# Side-chain swaps in a minibinder against alkaline shock protein 23

A methionine near the end of a helix lay at the centre of the modelled binding site on alkaline shock protein 23 from Oscillospiraceae. The binder was a helical miniprotein of 72 residues. All structures and outcomes described here were predicted rather than measured, and real binding may differ.

Target sequence: MGESREYMTLPEENGSINISEEVIASIAVGAVREVEGVSGMMTAMGNSVTDLMNNRKNAQKSAKGVKIDATGAALTLDLYLTVEYGHPIPEVAENAQRAVMSSVEAMTGCAVEKVNIHVGGVTLN

Starting binder sequence: NREQRRLNKKYGRKMKKLGKRLKSKRKKREAETYSRNFLALSRALFREGLSAETAEKIMDKAFKRVEKILLN

Folding the sequences together gives this model.
Amino acid sequence: MGESREYMTLPEENGSINISEEVIASIAVGAVREVEGVSGMMTAMGNSVTDLMNNRKNAQKSAKGVKIDATGAALTLDLYLTVEYGHPIPEVAENAQRAVMSSVEAMTGCAVEKVNIHVGGVTLN
Amino acid sequence: NREQRRLNKKYGRKMKKLGKRLKSKRKKREAETYSRNFLALSRALFREGLSAETAEKIMDKAFKRVEKILLN
């Protein structure tokens, strides 16, 4: 009988990873920051993550610009980001999808079914 | 936590050595990202109360996956 504790993968004796959604979100943000053309993160409501944290004193940190759905057997992630002017948004989004999926699967061993990229704005150089 | 610091140092060194073997700037930057992710992973494992031995096994598997990805 497995004890489910939220959205964490329970480790098997042979080394499965048991990781909170907060850690998965941190991994995803780190991966997408390295994608050429990504200039920042936003909330699903369109606020800058930096602006929200300043206004809310970092009370939640849930506004990382990443939403995670772990209700199924595999993860679905939604990322809300901005793109630097002069970069083709479809290419940036595809690269972000690949980077996030690869990093999360590599670090956690959790299967990722889908990564949805939401571009909420474009920033200038 | 002394064990968490030991594991952070261990995998930091392993990622640094791996990074030196990479030829592209993009792969080297990906390695830096993975290095930060190891810190987040160790924090999560010890917060869940896992023993240092179990945490080390999990982190080693993560490193082997990362190594395979970056060297391909």
């Amino acid at each position: 009988m497995g004890e489910s504790r939220e959205y964490m993968t329970l480790p098997e004796e042979n080394g499965s990873i048991n990781i909170s959604e907060e850690v998965i979100a941190s991994i995803a943000v780190g991966a997408v920051r390295e994608v050429e053309g990504v200039s920042g993160m936003m909330t699903a409501m369109g606020n800058s993550v930096t602006d929200l944290m300043n206004n809310r004193k970092n009370a939640q940190k849930s506004a990382k610009g990443v939403k995670i759905d772990a209700t199924g057997a595999a993860l679905t992630l939604d990322l809300y980001l901005t793109v630097e002017y002069g970069h083709p948004i479809p290419e940036v989004a595809e690269n972000a999808q690949r980077a996030v999926m690869s990093s999360v699967e590599a670090m956690t061993g959790c299967a990722v079914e889908k990564v949805n990229i939401h571009v909420g704005g474009v920033t200038l150089n | 936590n002394r064990e968490q610091r030991r594991l952070n140092k261990k995998y930091g060194r392993k990622m640094k050595k791996l990074g030196k073997r990479l030829k592209s700037k993009r792969k080297k930057r990906e390695a830096e990202t993975y290095s930060r992710n190891f810190l987040a992973l160790s924090r999560a494992l010890f917060r869940e109360g896992l023993s240092a031995e179990t945490a080390e096994k999990i982190m080693d598997k993560a490193f082997k996956r990362v190594e395979k990805i970056l060297l391909n």

In the starting model, that methionine, target M107, was surrounded by N37 and F38 of binder helix 2 and A62 of binder helix 3. Binder R36 formed a salt bridge with target E34, and binder A44 rested against target V23. Each trial made one swap in the best design so far.

## The edges of the site

Trial 1 concerned E48H, which replaced a glutamate of binder helix 2 that had no consistent contact with the target. The swap tended to leave predicted binding alone, and the starting design was retained. The binder shifted on the target, and H48 only grazed target N18 and S20, probably too lightly to matter.

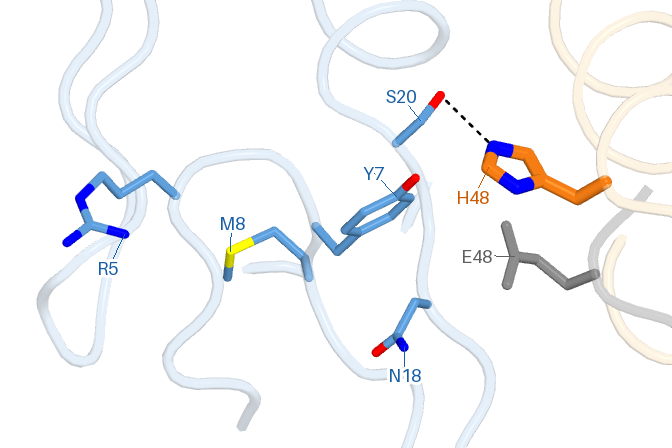
E48H is shown near target N18 and S20, with the old side chain in gray, the new one in orange and target residues in blue. Throughout, dashed lines are the polar contacts of just the one model drawn; a bond that most other predictions lack is treated as absent in the text.

Trial 2 made R65F in binder helix 3, where the arginine lay against target A106 and hydrogen-bonded to its backbone. Following the swap, predicted binding was greatly reduced, and the binder could not be placed reliably. Backbone carbonyls near a helix end are often free to accept hydrogen bonds, so the likely cost was replacing a donor with a ring that offers none.

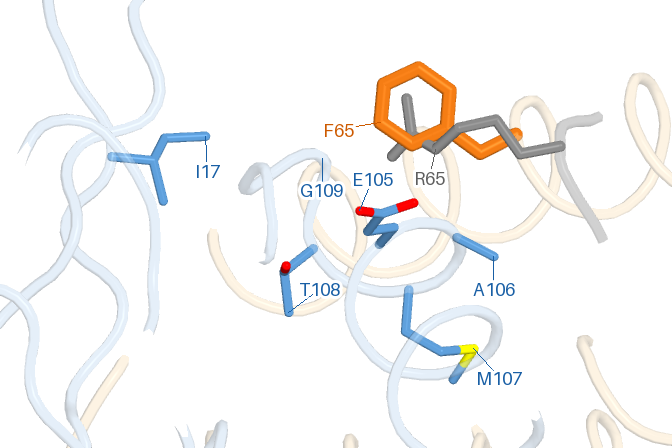
R65F is shown with target E105, A106, M107, T108 and G109.

## The surface around target A106 and M107

Trial 3 introduced A62L, enlarging the helix 3 alanine that sat against target M107. The resulting complex was predicted to be much looser than that of the best design so far. No dependable binding arrangement emerged. The helices presumably approached too closely here to admit a leucine.

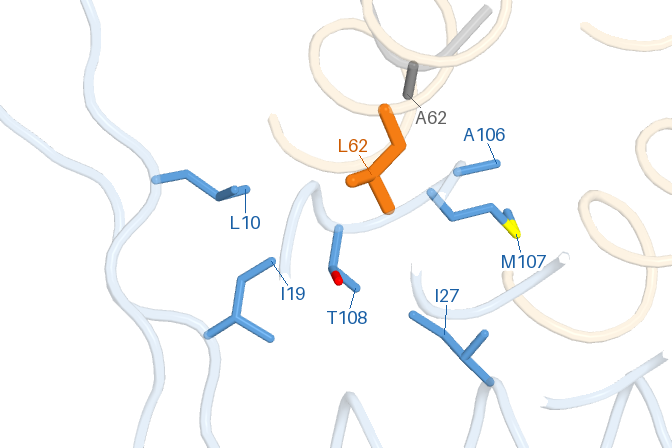
A62L is shown with target I19, I27, A106, M107 and T108.

Trial 4 tested L41P in binder helix 2, where the leucine lightly touched target V23 and M107. The variant was expected to bind less strongly, and its position on the target was uncertain. Proline lacks the amide hydrogen needed for helical hydrogen bonding, so it may have distorted the helix carrying most of the interface.

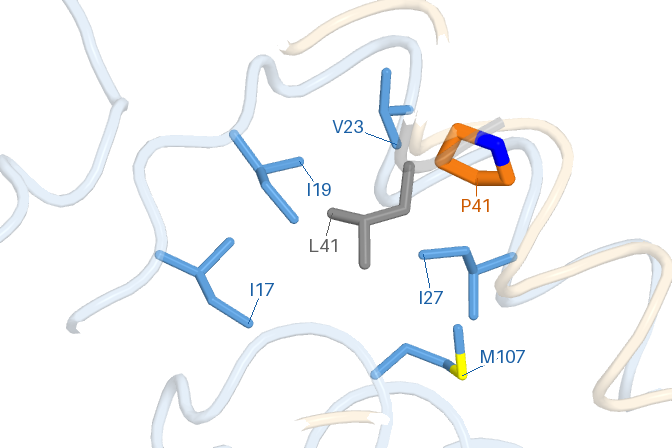
The L41P variant is overlaid on the earlier design's pose, with target V23, I27 and M107.

Trial 5 made Y34M in binder helix 2, replacing a tyrosine that brushed target S102, S103, A106 and M107. The swap kept modelled affinity about the same and was not carried forward. M34 settled against target S102, S103 and A106, and binder I58 gained contact with target L10. This closer packing may only have made up for the lost aromatic surface.

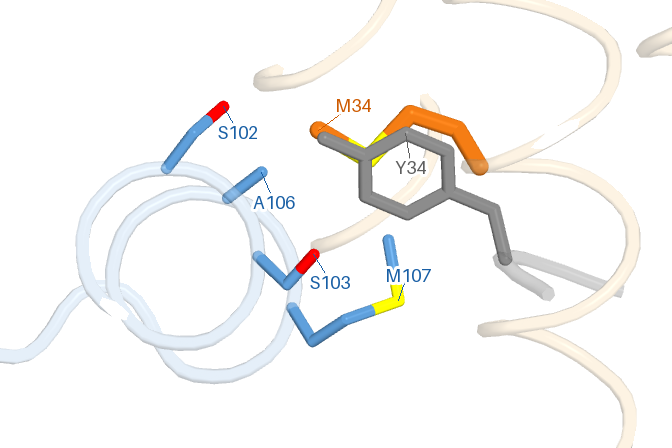
Y34M is shown with target S102, S103, A106 and M107.

Trial 6 concerned Y34L, at the same tyrosine skimming the target helix. This swap worsened predicted binding sharply and left no trustworthy model of the complex. The contacts therefore offered no explanation, although branched leucine may have fitted less readily than a flat ring or a flexible methionine.

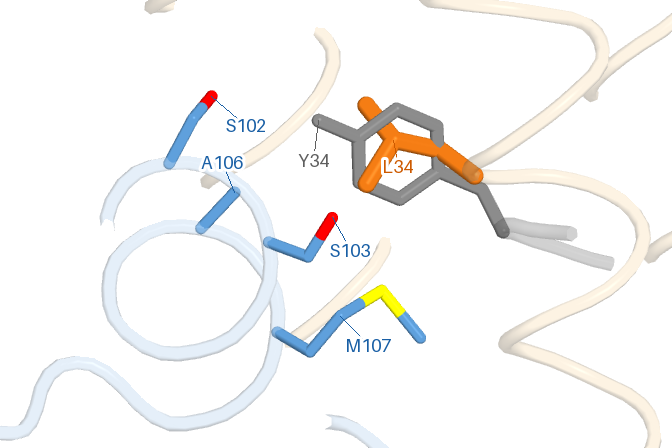
Y34L is shown with target S102, S103, A106 and M107.

Trial 7 introduced V66M in binder helix 3, where the valine made glancing contact with target A106 and M107. Following the swap, computed binding was reduced. The binder found no well-defined placement, perhaps because the longer side chain crowded the end of the target helix.

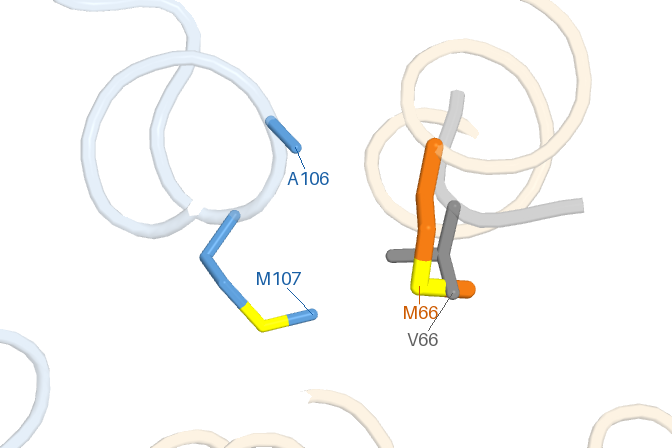
V66M is shown with target A106 and M107.

Trial 8 tested V66L at the same valine beside target A106 and M107. The complex bearing leucine was predicted to be looser, and its geometry was again unresolved. Both replacements were hydrophobic and larger than valine, which suggested limited room. The starting sequence remained the best design so far.

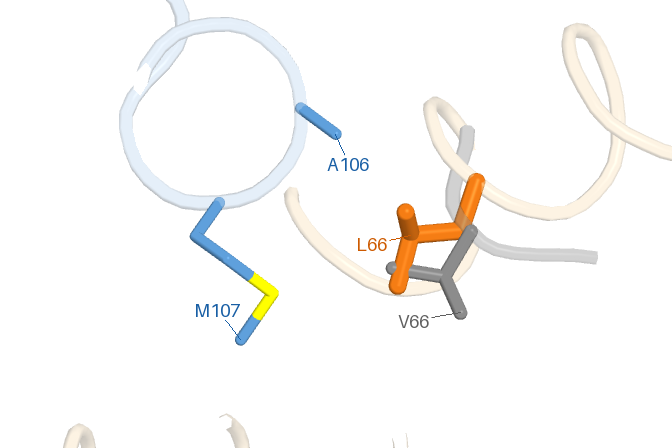
V66L is shown with target A106 and M107.

## The middle of binder helix 2

Trial 9 made A40I, at an alanine with no persistent target contact. The variant was predicted to bind far more strongly and became the best design so far. The binder shifted, and I40 packed against target S26, I27 and G30. Glycine leaves a hollow on a helix surface, and isoleucine plausibly filled a space at G30 that alanine could not reach.

In the new arrangement, binder R36 added packing against target E34, and binder K57 formed a salt bridge with target E12. These may have contributed, although binder R47 also came near the similarly charged target K64.

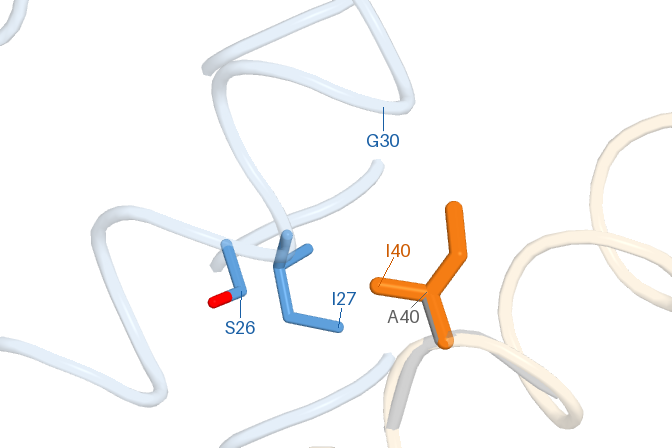
A40I is shown with target S26, I27 and G30, with the old binder overlaid on the new pose.

Trial 10 added L41W to the A40I design, in which the leucine packed against target I27 and M107. The swap lowered modelled affinity greatly. Yet W41 reached target L10, I19, V23, I24, I27, M107 and T108, and hydrogen-bonded to the M107 backbone. Binder T33 and L50 also gained contact with target E34 and I17, respectively.

However, binder I40 lost its packing with target I27 and G30, and binder N37 lost a hydrogen bond to target S103. The bulky indole probably won its contacts at the expense of a better fit nearby.

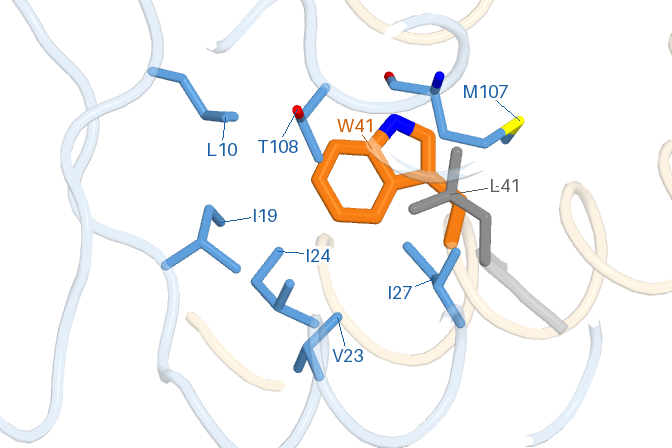
L41W is shown with target L10, I19, V23, I24, I27, M107 and T108.

## Polar positions along binder helix 2

Trial 11 introduced T33K, replacing a threonine that only just reached target E34. This swap improved predicted binding, making T33K+A40I the best design so far. K33 hydrogen-bonded to target S102, and binder R47 was no longer close to target K64. Lysine's longer reach or the eased repulsion may have helped, but neither was established as the cause.

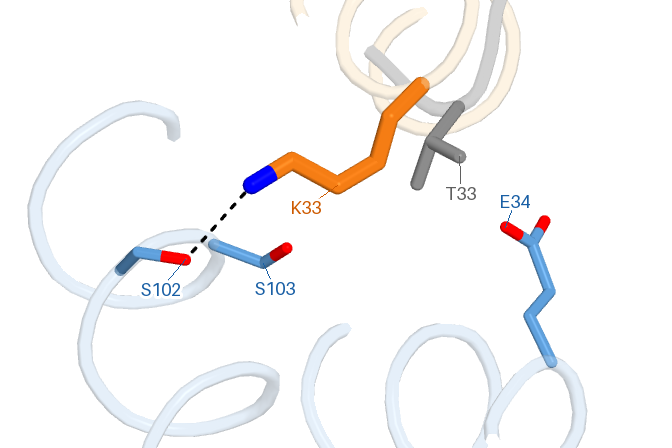
T33K is shown with target E34, S102 and S103.

Trial 12 made E48D, at a glutamate that by then hydrogen-bonded to target S20. Following the swap, predicted binding was essentially unaltered, and glutamate was kept. D48 preserved the bond and also lay against target V23, so either carboxylate appeared adequate.

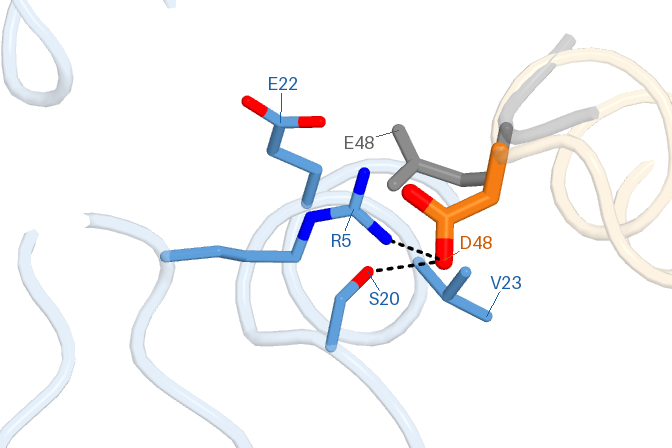
E48D is shown with target R5, S20, E22 and V23.

Trial 13 tested N37Q, where the asparagine hydrogen-bonded to target S103 and rested on M107. The modelled complex was about as tight as that of the best design so far, and the swap was not adopted. Q37 kept both interactions. Binder Y34 gained packing against target M107 while binder L41 lost it, the bond from binder K33 to target S102 disappeared, and binder R47 again approached target K64. These changes may have offset one another, and they cautioned against giving the K33 bond too much weight.

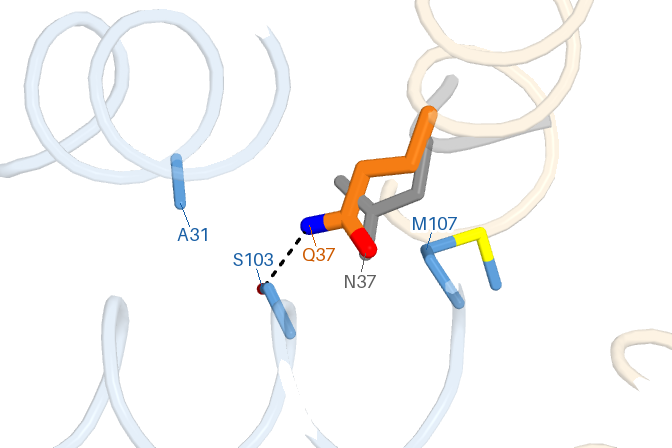
N37Q is shown with target A31, S103 and M107.

## Binder helix 3 opposite target M107

Trial 14 added A62Y to T33K+A40I, in which the alanine still sat against target M107. The variant was expected to bind far less strongly and had no reliable placement. A phenol ring probably needed much more space than the methyl group had occupied.

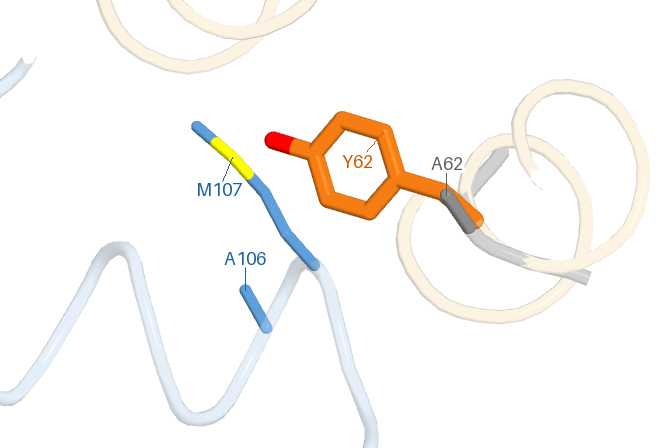
A62Y is shown with target A106 and M107.

Trial 15 made A62F at the same contact with target M107. The swap lowered computed affinity steeply, again without a credible bound arrangement. Because phenylalanine lacks tyrosine's hydroxyl, bulk was a likelier cause than a buried polar group.

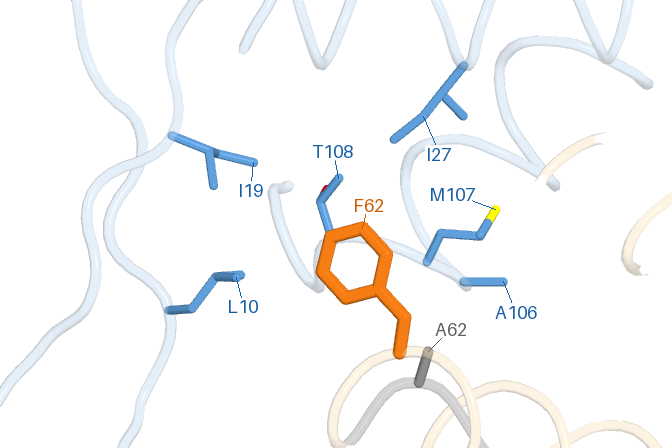
A62F is shown with target I19, I27, A106, M107 and T108.

Trial 16 concerned A62M, which put a flexible chain in place of the alanine facing target M107. It made predicted binding much worse and left the binder's position uncertain. Branched, aromatic and unbranched replacements had thus all fared alike, consistent with a strict size limit.

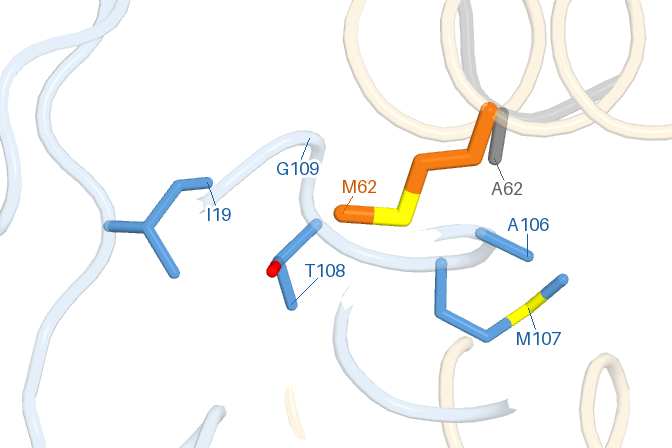
The A62M variant is overlaid on the earlier design's pose, with target I19, A106, M107, T108 and G109.

## The whole interface

The best design overall carried T33K+A40I. It was predicted to bind far better than the starting design, and its interface was modelled with confidence.

Final binder sequence: NREQRRLNKKYGRKMKKLGKRLKSKRKKREAEKYSRNFLILSRALFREGLSAETAEKIMDKAFKRVEKILLN

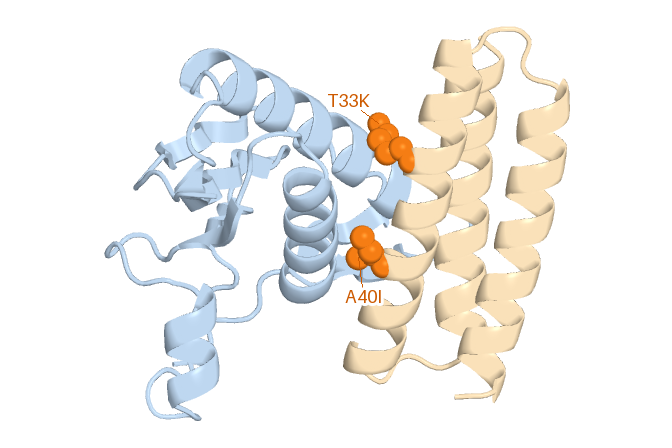
The final complex is shown with the target in pale blue, the binder in pale orange and the side chains changed by T33K+A40I as orange spheres.

The predictions favored a closely fitted hydrophobic core. Binder I40 covered target S26, I27 and G30, where a branched aliphatic side chain did far better than alanine. Binder F38, L41 and a small A62 enclosed target M107. Binder A44 and L45 met target V23, and binder I58 lay against target I17 and I19. Tyrosine or methionine suited binder position 34, beside target A106.

Around this core, the predictions favored polar side chains: binder K33 near target S102, R36 paired with target E34, and R65 donating hydrogen bonds to the backbone of target A106 and M107. Either amide served at binder position 37, opposite target S103, and either acid at position 48, opposite target S20.

They disfavored larger side chains at binder positions 62 and 66, proline or tryptophan at 41, leucine at 34 and phenylalanine at 65. Added hydrophobic bulk improved predicted binding over target G30, where there appeared to be room, and weakened it around target M107.